# Nanobody mutations at the surface of phage baseplate assembly protein W

A methionine, flexible and hydrophobic, lies on an otherwise largely acidic helix of phage baseplate assembly protein W from an unclassified Paenibacillus. This helix and a nearby strand form the site addressed here by a nanobody (VHH). All structures and binding effects are a model's plausible estimates, not measurements.

Target sequence: MFTALKLDDTGDITLLTGQLQMVSGTEAIVQRCRIILGTHKGEWFLNPELGIDHSKFFGKHVSKEEMHDEIVSGLMQESHIQTVDSVDFVIDRVNRLVTVSFTATGIDGEAITAEGVGIGG

Starting nanobody: QVQLVETGGGLVQAGGSLRLSCAASGSTSSIRFMGWFRQAPGKEREFVATISWRSSYTYYADSVKGRFTISRDNGKNMVYLQMHSLKPEDTAIYYCAATDTYTPTSADYMKYWGQGTQVTVSS

This is the structural model for those sequences.
């Protein structure tokens, strides 16, 4: 089981009773997926392929199928995901925000469920 | 339904190149991912490469990265696998596959399969 620093919904480190909080197992996988989906492709000069193209969700003539493919491309960047089983999203064009829910299966057979995964904002 | 037909297999010397083609027909609008799997004698079918049908995202097995390139021509309902620097361990039956699921890299999630084409790489 691997661990990472726990982040809140805004991406900030969380503390409980003044101590750093850690995540492990499937929670760590979900946190990494939140980071990937929330990262604009090209944003990181040391890894310009990390992330997804956020503009795909707000452009004209981009099909819902292409938007799904963009999300899948992000999820498949996470090495601990073996399969993506479902993807749903809601677009708020006024606030330029997309909220994603997905289910997946990890490489060790873990069931992974995430809701409220933000893109944009 | 979706029917897949492979062409382009054959015998090639190590270090050589081959290009596989797969033609899709039928209800192709349902395809999300299409690509290639292979099965060597005595082994299970393994992932090689897939490409998204509506966008240009590609996925490769580690064993073929840098040597194989997948591409598509949706105007012709075709997917191609360009293979370079072939090795004897690439010898297998190569199967075209397609899926309407969200998983591009697992044989268990492929819904449509071609009949396969033999690729033999001699040392």
């Amino acid at each position: 089981m691997f661990t990472a620093l726990k982040l809140d919904d805004t991406g900030d480190i969380t503390l409980l009773t003044g101590q750093l909080q850690m995540v492990s197992g499937t929670e760590a996988i979900v946190q990494r997926c939140r980071i990937i989906l929330g990262t604009h492709k090209g944003e990181w000069f040391l890894n310009p392929e990390l992330g997804i193209d956020h503009s795909k969700f707000f452009g004209k003539h981009v099909s819902k199928e292409e938007m799904h493919d963009e999300i899948v491309s992000g999820l498949m960047q996470e090495s601990h995901i073996q399969t993506v089983d479902s993807v749903d999203f809601v677009i708020d064009r006024v606030n330029r925000l997309v909220t994603v829910s997905f289910t997946a299966t990890g490489i060790d057979g873990e069931a992974i469920t995430a809701e409220g995964v933000g893109i944009g904002g | 339904q979706v029917q897949l037909v492979e062409t382009g297999g054959g015998l090639v010397q190590a270090g050589g190149s081959l290009r596989l083609s797969c033609a899709a027909s039928g209800s192709t609008s349902s395809i999300r991912f299409m690509g290639w799997f292979r099965q060597a004698p005595g082994k299970e079918r393994e992932f090689v490469a897939t490409i998204s049908w509506r966008s240009s995202y590609t996925y490769y097995a580690d064993s073929v990265k840098g040597r194989f390139t997948i591409s598509r021509d949706n105007g012709k309902n075709m997917v191609y696998l360009q293979m370079h620097s072939l090795k004897p361990e690439d010898t297998a039956i190569y199967y075209c596959a397609a899926t309407d699921t969200y998983t591009p890299t697992s044989a268990d999630y492929m819904k449509y399969w071609g009949q396969g084409t033999q690729v033999t790489v001699s040392s």

Numbering is sequential along each chain, with no antibody scheme. Every mutation is in the nanobody, and each round is compared with the current lead, initially the starting design.

## Round 1: Y57E and P104Q

Tyr57 in CDR2 rests on the target's Asp69, Glu70 and Ser73 and hydrogen-bonds to Glu70, while Pro104 in CDR3 contacts target Met76. The Y57E/P104Q variant shows far poorer predicted binding, and no reliable pose emerges. Glutamate is probably repelled by the acidic helix, and glutamine may loosen a loop that proline holds rigid.

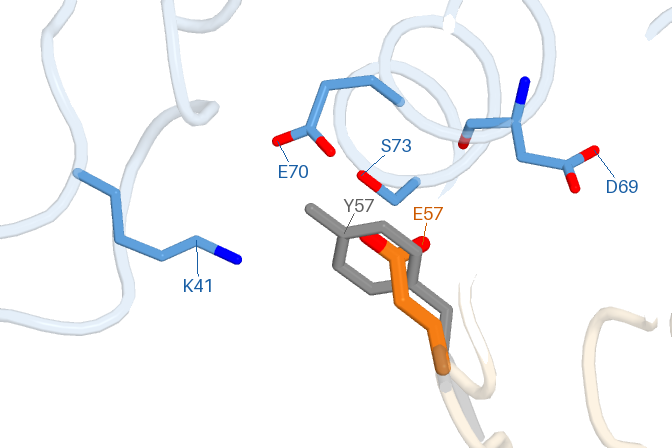
Y57E overlaid on the earlier pose near target Asp69, Glu70 and Ser73, with the old side chain gray, the new one orange and target residues blue. Each close-up shows one of several predicted models, with close polar atoms joined by dashes; the text counts only contacts that most of the models share.

## Round 2: Y57E, Y102G and Y109I

Y57E now accompanies two CDR3 mutations. Tyr102 spans the target's His68, Val72, Val84, Ser86 and Val87, and Tyr109 touches target Thr83 and hydrogen-bonds to Asp85. Due to these mutations, the modelled interaction is severely undermined, leaving its geometry uncertain. Besides the likely charge repulsion, glycine removes a ring bridging helix and strand, and isoleucine cannot hydrogen-bond through its side chain.

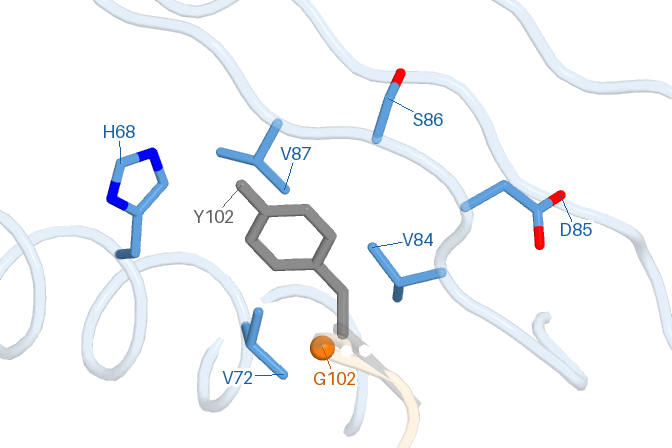
Y102G overlaid on the earlier pose, with target His68, Val72 and Val84 to Val87.

## Round 3: F33S, Y57L and Y109S

Phe33 in CDR1 covers target Val72, while Tyr57 meets the helix and Tyr109 the strand. The combination appears highly detrimental to predicted binding, and the nanobody cannot be placed with confidence. Losing these aromatic rings together plausibly removes too much contact surface.

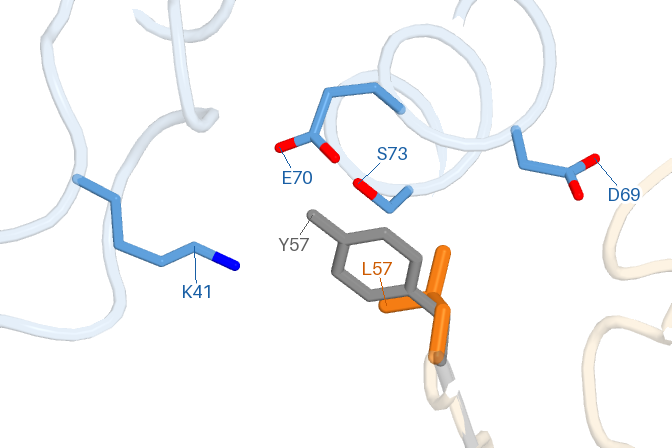
Y57L overlaid on the earlier pose, beside target Asp69, Glu70 and Ser73.

## Round 4: Y57N and Y59L

Both mutations replace CDR2 tyrosines, Tyr57 at target Glu70 and Tyr59 against target Met76. The pair is predicted to hurt binding badly, with no dependable pose. Leucine stays hydrophobic but lacks tyrosine's reach and hydroxyl, though its effect cannot be separated from that of Y57N.

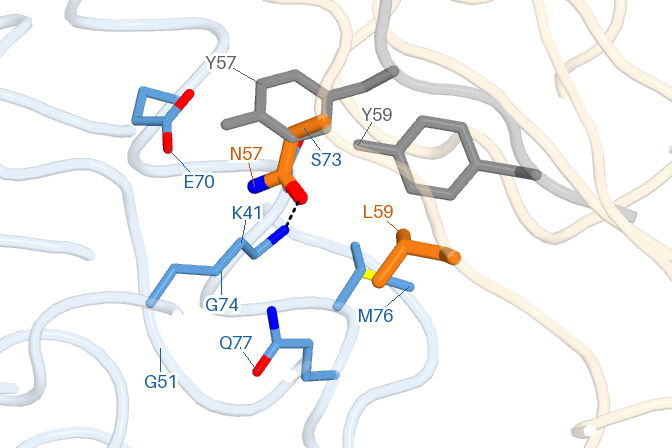
Y57N and Y59L near target Glu70, Ser73 and Met76.

## Round 5: Y57N and Y109K

Y57N is paired with a mutation of Tyr109, the partner of target Thr83 and Asp85. The variant shows better predicted binding and becomes the current lead.

Asn57 retains the hydrogen bond to target Glu70 and the contact with Ser73, and Lys109 lies against Thr83. The nanobody's Tyr59 gains contact with Ser73, while its Ser55 loses a hydrogen bond to Asp69. A neutral amide and an added positive charge plausibly suit this acidic surface. Since Asn57 is acceptable here, suspicion for round 4 falls on Y59L.

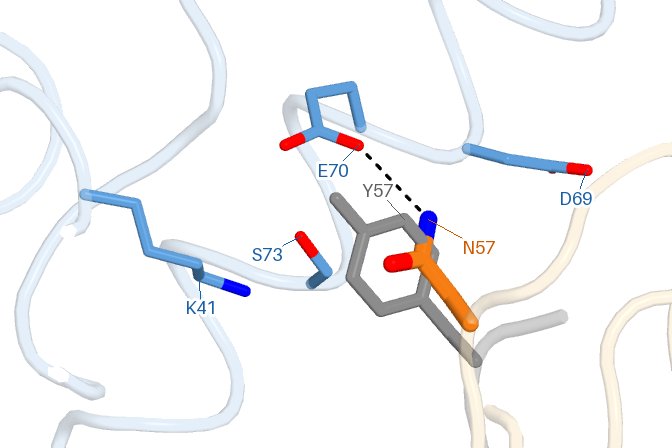
Y57N with target Asp69, Glu70 and Ser73.

## Round 6: F33Y, Y102W and T103S

Phe33 and Tyr102 both touch target Val72, and Thr103 rests on target Thr83 while hydrogen-bonding to the Val84 backbone. With these mutations, the modelled interaction is essentially undisturbed, and the current lead stays.

Tyr33 trades Val72 for a hydrogen bond to target Asp69, as the nanobody's Ser55 and Asn57 also bond to that aspartate. Trp102 reaches Asp69 but leaves Ser86 and Val87, and Ser103 preserves threonine's contacts. Gains on the helix may offset losses on the strand.

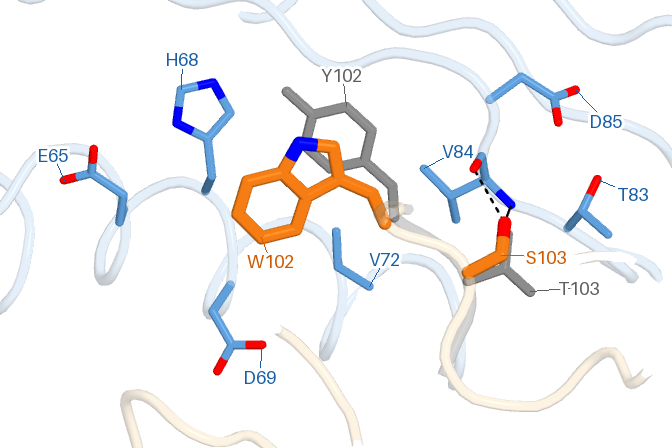
Y102W and T103S among target His68, Asp69, Val72, Thr83 and Val84.

## Round 7: F33Y and Y59W

Phe33 sits on target Val72. In the current lead, Tyr59 touches target Ser73 and Met76 and hydrogen-bonds to the Ser73 backbone. F33Y with Y59W appears strongly detrimental to predicted binding.

Tyr33 again bonds to Asp69, but Trp59 only grazes the helix and leaves Met76. The nanobody's Ser55 and Ser56 engage target Glu66, while Tyr102 loses Val72 and Val87. The bulkier indole probably cannot reproduce tyrosine's fit, although F33Y may contribute.

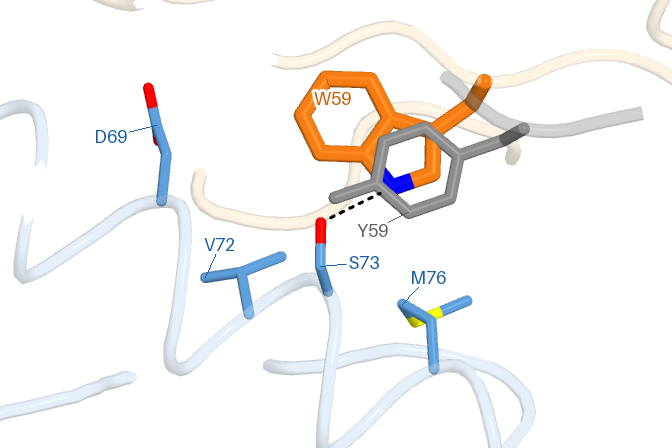
Y59W beside target Asp69, Val72, Ser73 and Met76.

## Round 8: N57S, T103Q and P104R

Asn57 bonds to target Glu70, Thr103 to the target's Val84 backbone, and Pro104 here covers target Val72 and Met76. These mutations are expected to hurt binding greatly, and they yield no trustworthy pose. Serine may be too short to reach Glu70, and the long glutamine and arginine may fit poorly where CDR3 lies close to the target.

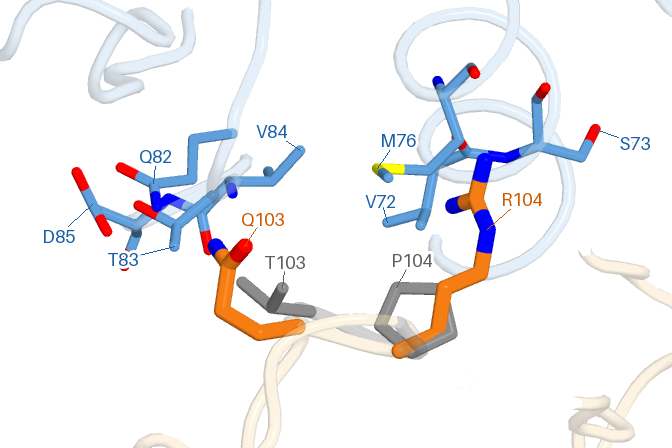
P104R and T103Q overlaid on the earlier pose, with target Val72, Met76, Thr83 and Val84.

## Round 9: R54Y, T105N and S106N

Arg54 in CDR2 touches target Glu65. In CDR3, Thr105 contacts target Met76 and Ser106 hydrogen-bonds to the target's Gln82 backbone. The variant shows better predicted binding and replaces the current lead.

Tyr54 still lies on Glu65, Asn105 only brushes Met76 and Gln82, and Asn106 rests on Thr83. The nanobody's Pro104 loses Val72. These contacts do not explain the gain, and no single mutation can be credited.

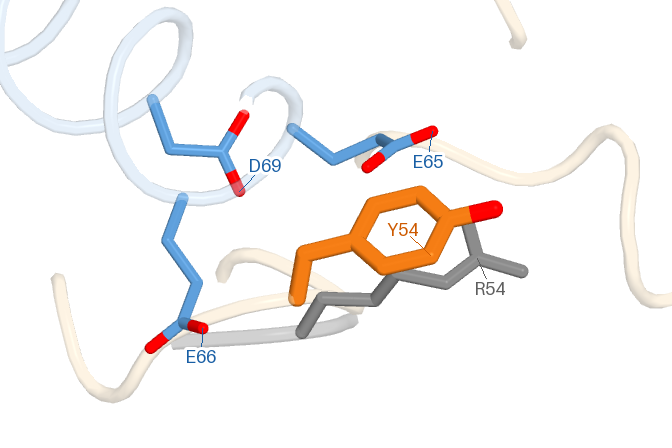
R54Y near target Glu65, Glu66 and Asp69.

## Round 10: R32Y, Y102W and T103S

Arg32 in CDR1 forms a salt bridge with target Asp69, Tyr102 spans helix and strand, and Thr103 holds the strand. The computed interaction is largely undisturbed by the mutations, so the current lead is kept.

Tyr32 makes only glancing contact with target Glu65. Trp102 shifts wholly onto the helix, and Ser103 keeps the Val84 bond while touching Asp85. The nanobody's Asn57 loses Glu70 and Ser73, but its Ser52 and Ser55 gain hydrogen bonds to Asp69, which may compensate.

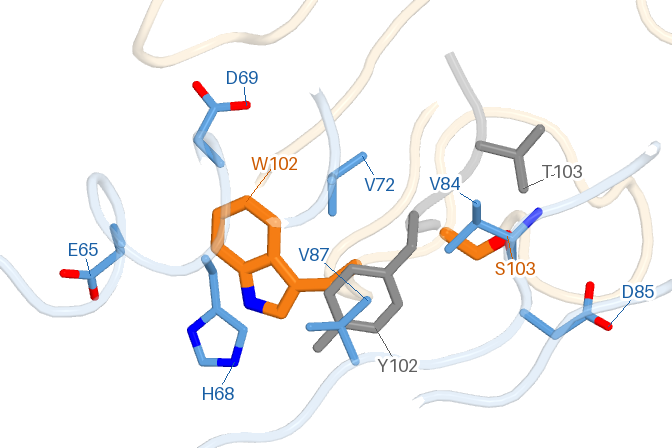
Y102W and T103S with target Glu65, His68, Asp69, Val72, Val84 and Asp85.

## Round 11: Y59F and P104R

Tyr59 and Pro104 both contact target Met76, and Tyr59 also bonds to the Ser73 backbone. The pair appears very detrimental to predicted binding, with no convincing pose. Phenylalanine lacks the hydroxyl that probably makes this bond, and arginine brings charge to a hydrophobic contact. Either could be responsible.

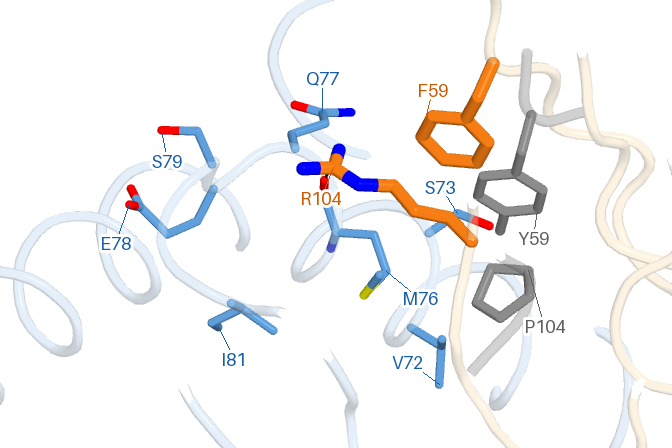
P104R and Y59F around target Val72, Ser73 and Met76.

## Round 12: F33Y and Y102W

These mutations alter the nanobody's two rings on target Val72. Together they are predicted to hurt binding substantially.

Both new rings turn to Asp69 and leave Val72, and Trp102 has no contact with the strand. The nanobody gains hydrogen bonds to Asp69 but loses its Arg32 salt bridge and the bond from Asn57 to Glu70. Uncovering Val72 may be the cost, since Trp102 still touches it in rounds 6 and 10, where T103S is also present.

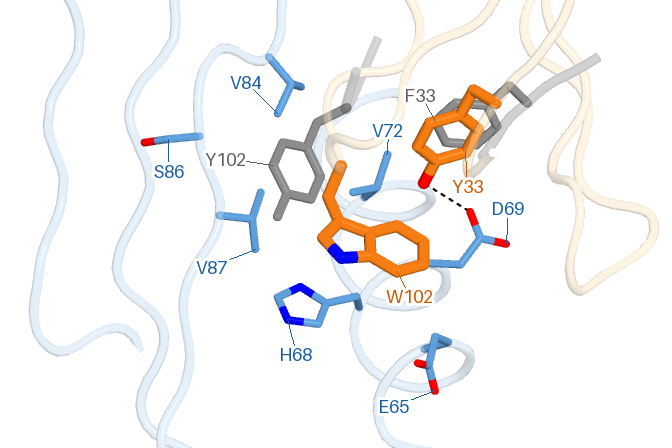
Y102W and F33Y near target Glu65, His68, Asp69 and Val72.

## Round 13: T28I and T103S

Thr28 in CDR1 has no persistent target contact, whereas Thr103 meets target Thr83 and Val84. The variant shows poorer predicted binding. Ile28 remains off the interface and Ser103 keeps threonine's contacts, so the loss has no evident explanation there.

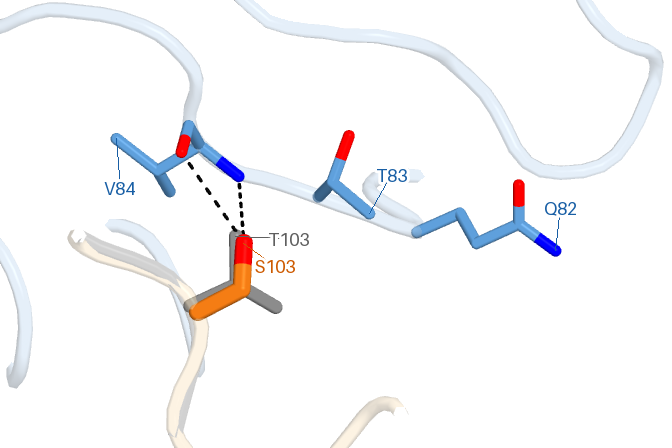
T103S beside target Gln82, Thr83 and Val84.

## Round 14: Y59M, Y102S and N105D

Tyr59 lies on target Ser73 and Met76, Tyr102 links helix and strand, and Asn105 skims target Met76 and Gln82. Due to these mutations, the modelled interaction is heavily undermined, and no pose is credible. The lost rings probably matter most, although an added negative charge may also be unwelcome.

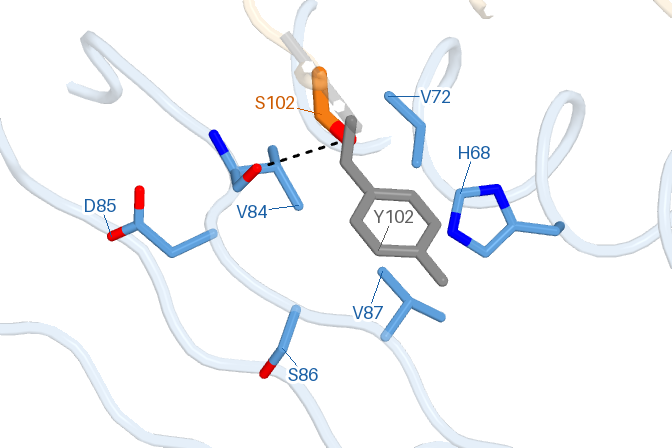
Y102S with target His68, Val72 and Val84 to Val87.

## Round 15: Y102W and T103S

Tyr102, on the target's His68, Val72 and strand, and Thr103, on its Thr83 and Val84, now change without a third mutation. The pair appears inconsequential for predicted binding, and the current lead stands.

As in round 10, Trp102 covers target Glu65, His68, Asp69 and Val72, while Ser103 keeps the Val84 bond. The nanobody's Ser52 and Ser55 bond to Asp69, and the Arg32 salt bridge disappears even though arginine remains. This may explain why R32Y makes little difference in that setting.

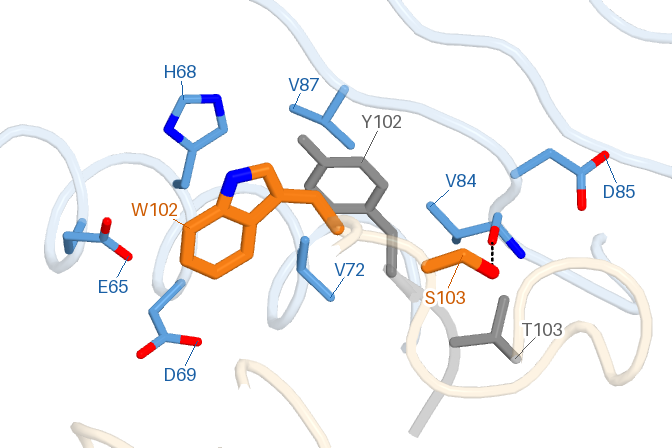
Y102W and T103S against target Glu65, His68, Asp69, Val72, Val84 and Asp85.

## Round 16: T103S and A107P

Thr103 fastens CDR3 to target Thr83 and Val84, while Ala107 makes no stable target contact. The mutations are expected to hurt binding markedly.

Pro107 also stays clear of the target, but Ser103 loses the backbone hydrogen bond and the nanobody's Lys109 leaves Thr83. Because Ser103 keeps that bond in the other variants, proline probably distorts the loop.

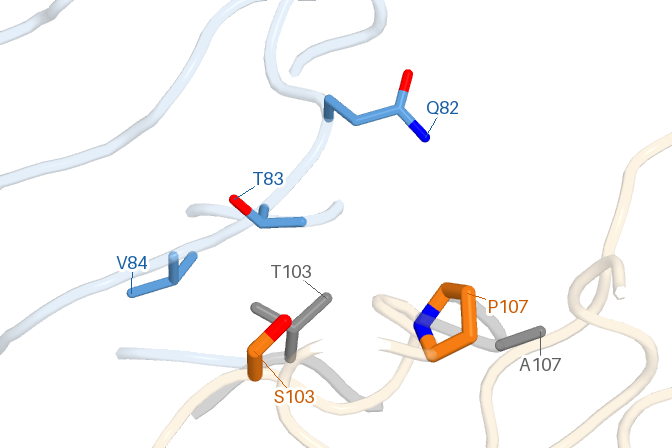
T103S and A107P, with target Gln82, Thr83 and Val84.

## Round 17: T28I, Y102W and K109A

Thr28 lies off the interface and Tyr102 spans helix and strand. In the current lead, Lys109 touches target Thr83 and forms a salt bridge with Asp85. The variant shows poorer predicted binding.

Trp102 keeps tyrosine's contacts this time, but neither Ile28 nor Ala109 engages the target, and the nanobody's Phe33 loses Val72. The missing salt bridge is a likely cause, though T28I also accompanies the decline in round 13.

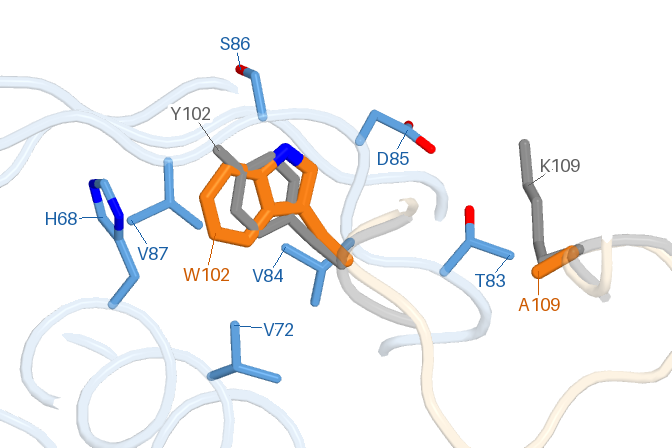
Y102W and K109A with target His68, Val72 and Thr83 to Val87.

## The final design

The best design is that of round 9, carrying R54Y, Y57N, T105N, S106N and Y109K. Its predicted binding is far better than that of the start, and its interface is modelled with confidence.

Final nanobody: QVQLVETGGGLVQAGGSLRLSCAASGSTSSIRFMGWFRQAPGKEREFVATISWYSSNTYYADSVKGRFTISRDNGKNMVYLQMHSLKPEDTAIYYCAATDTYTPNNADKMKYWGQGTQVTVSS

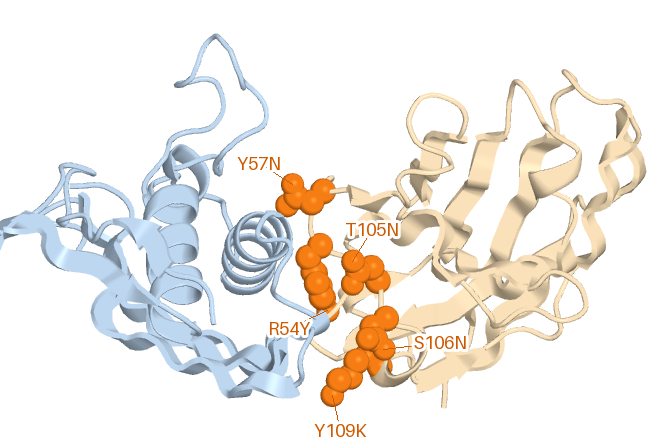
The final complex, with the target pale blue, the nanobody pale orange and the side chains that differ from the start as orange spheres.

## What the target wants from a binder

The predictions favor covering the target's Val72 and Met76 with nonpolar rings, as the nanobody's Phe33, Tyr59, Tyr102 and Pro104 do. Tyr59 also bonds to the target's Ser73 backbone, and every variant replacing it or Pro104 fares far worse, though always alongside other mutations. Position 102 seems to need a large aromatic, with tryptophan offering no advantage. A small hydroxyl-bearing residue at 103, preferably threonine, maintains the bond to the target's Val84 backbone.

Around this core, the predictions favor positive or neutral partners for the target's acids: Arg32 at Asp69, Tyr54 at Glu65, Asn57 at Glu70 and Lys109 at Asp85. They argue against acidic side chains facing the helix, small residues at 102, long polar ones at 104 and proline at 107. Extra hydrogen bonds to Asp69 bring no predicted gain in these variants and appear a poor substitute for covering Val72.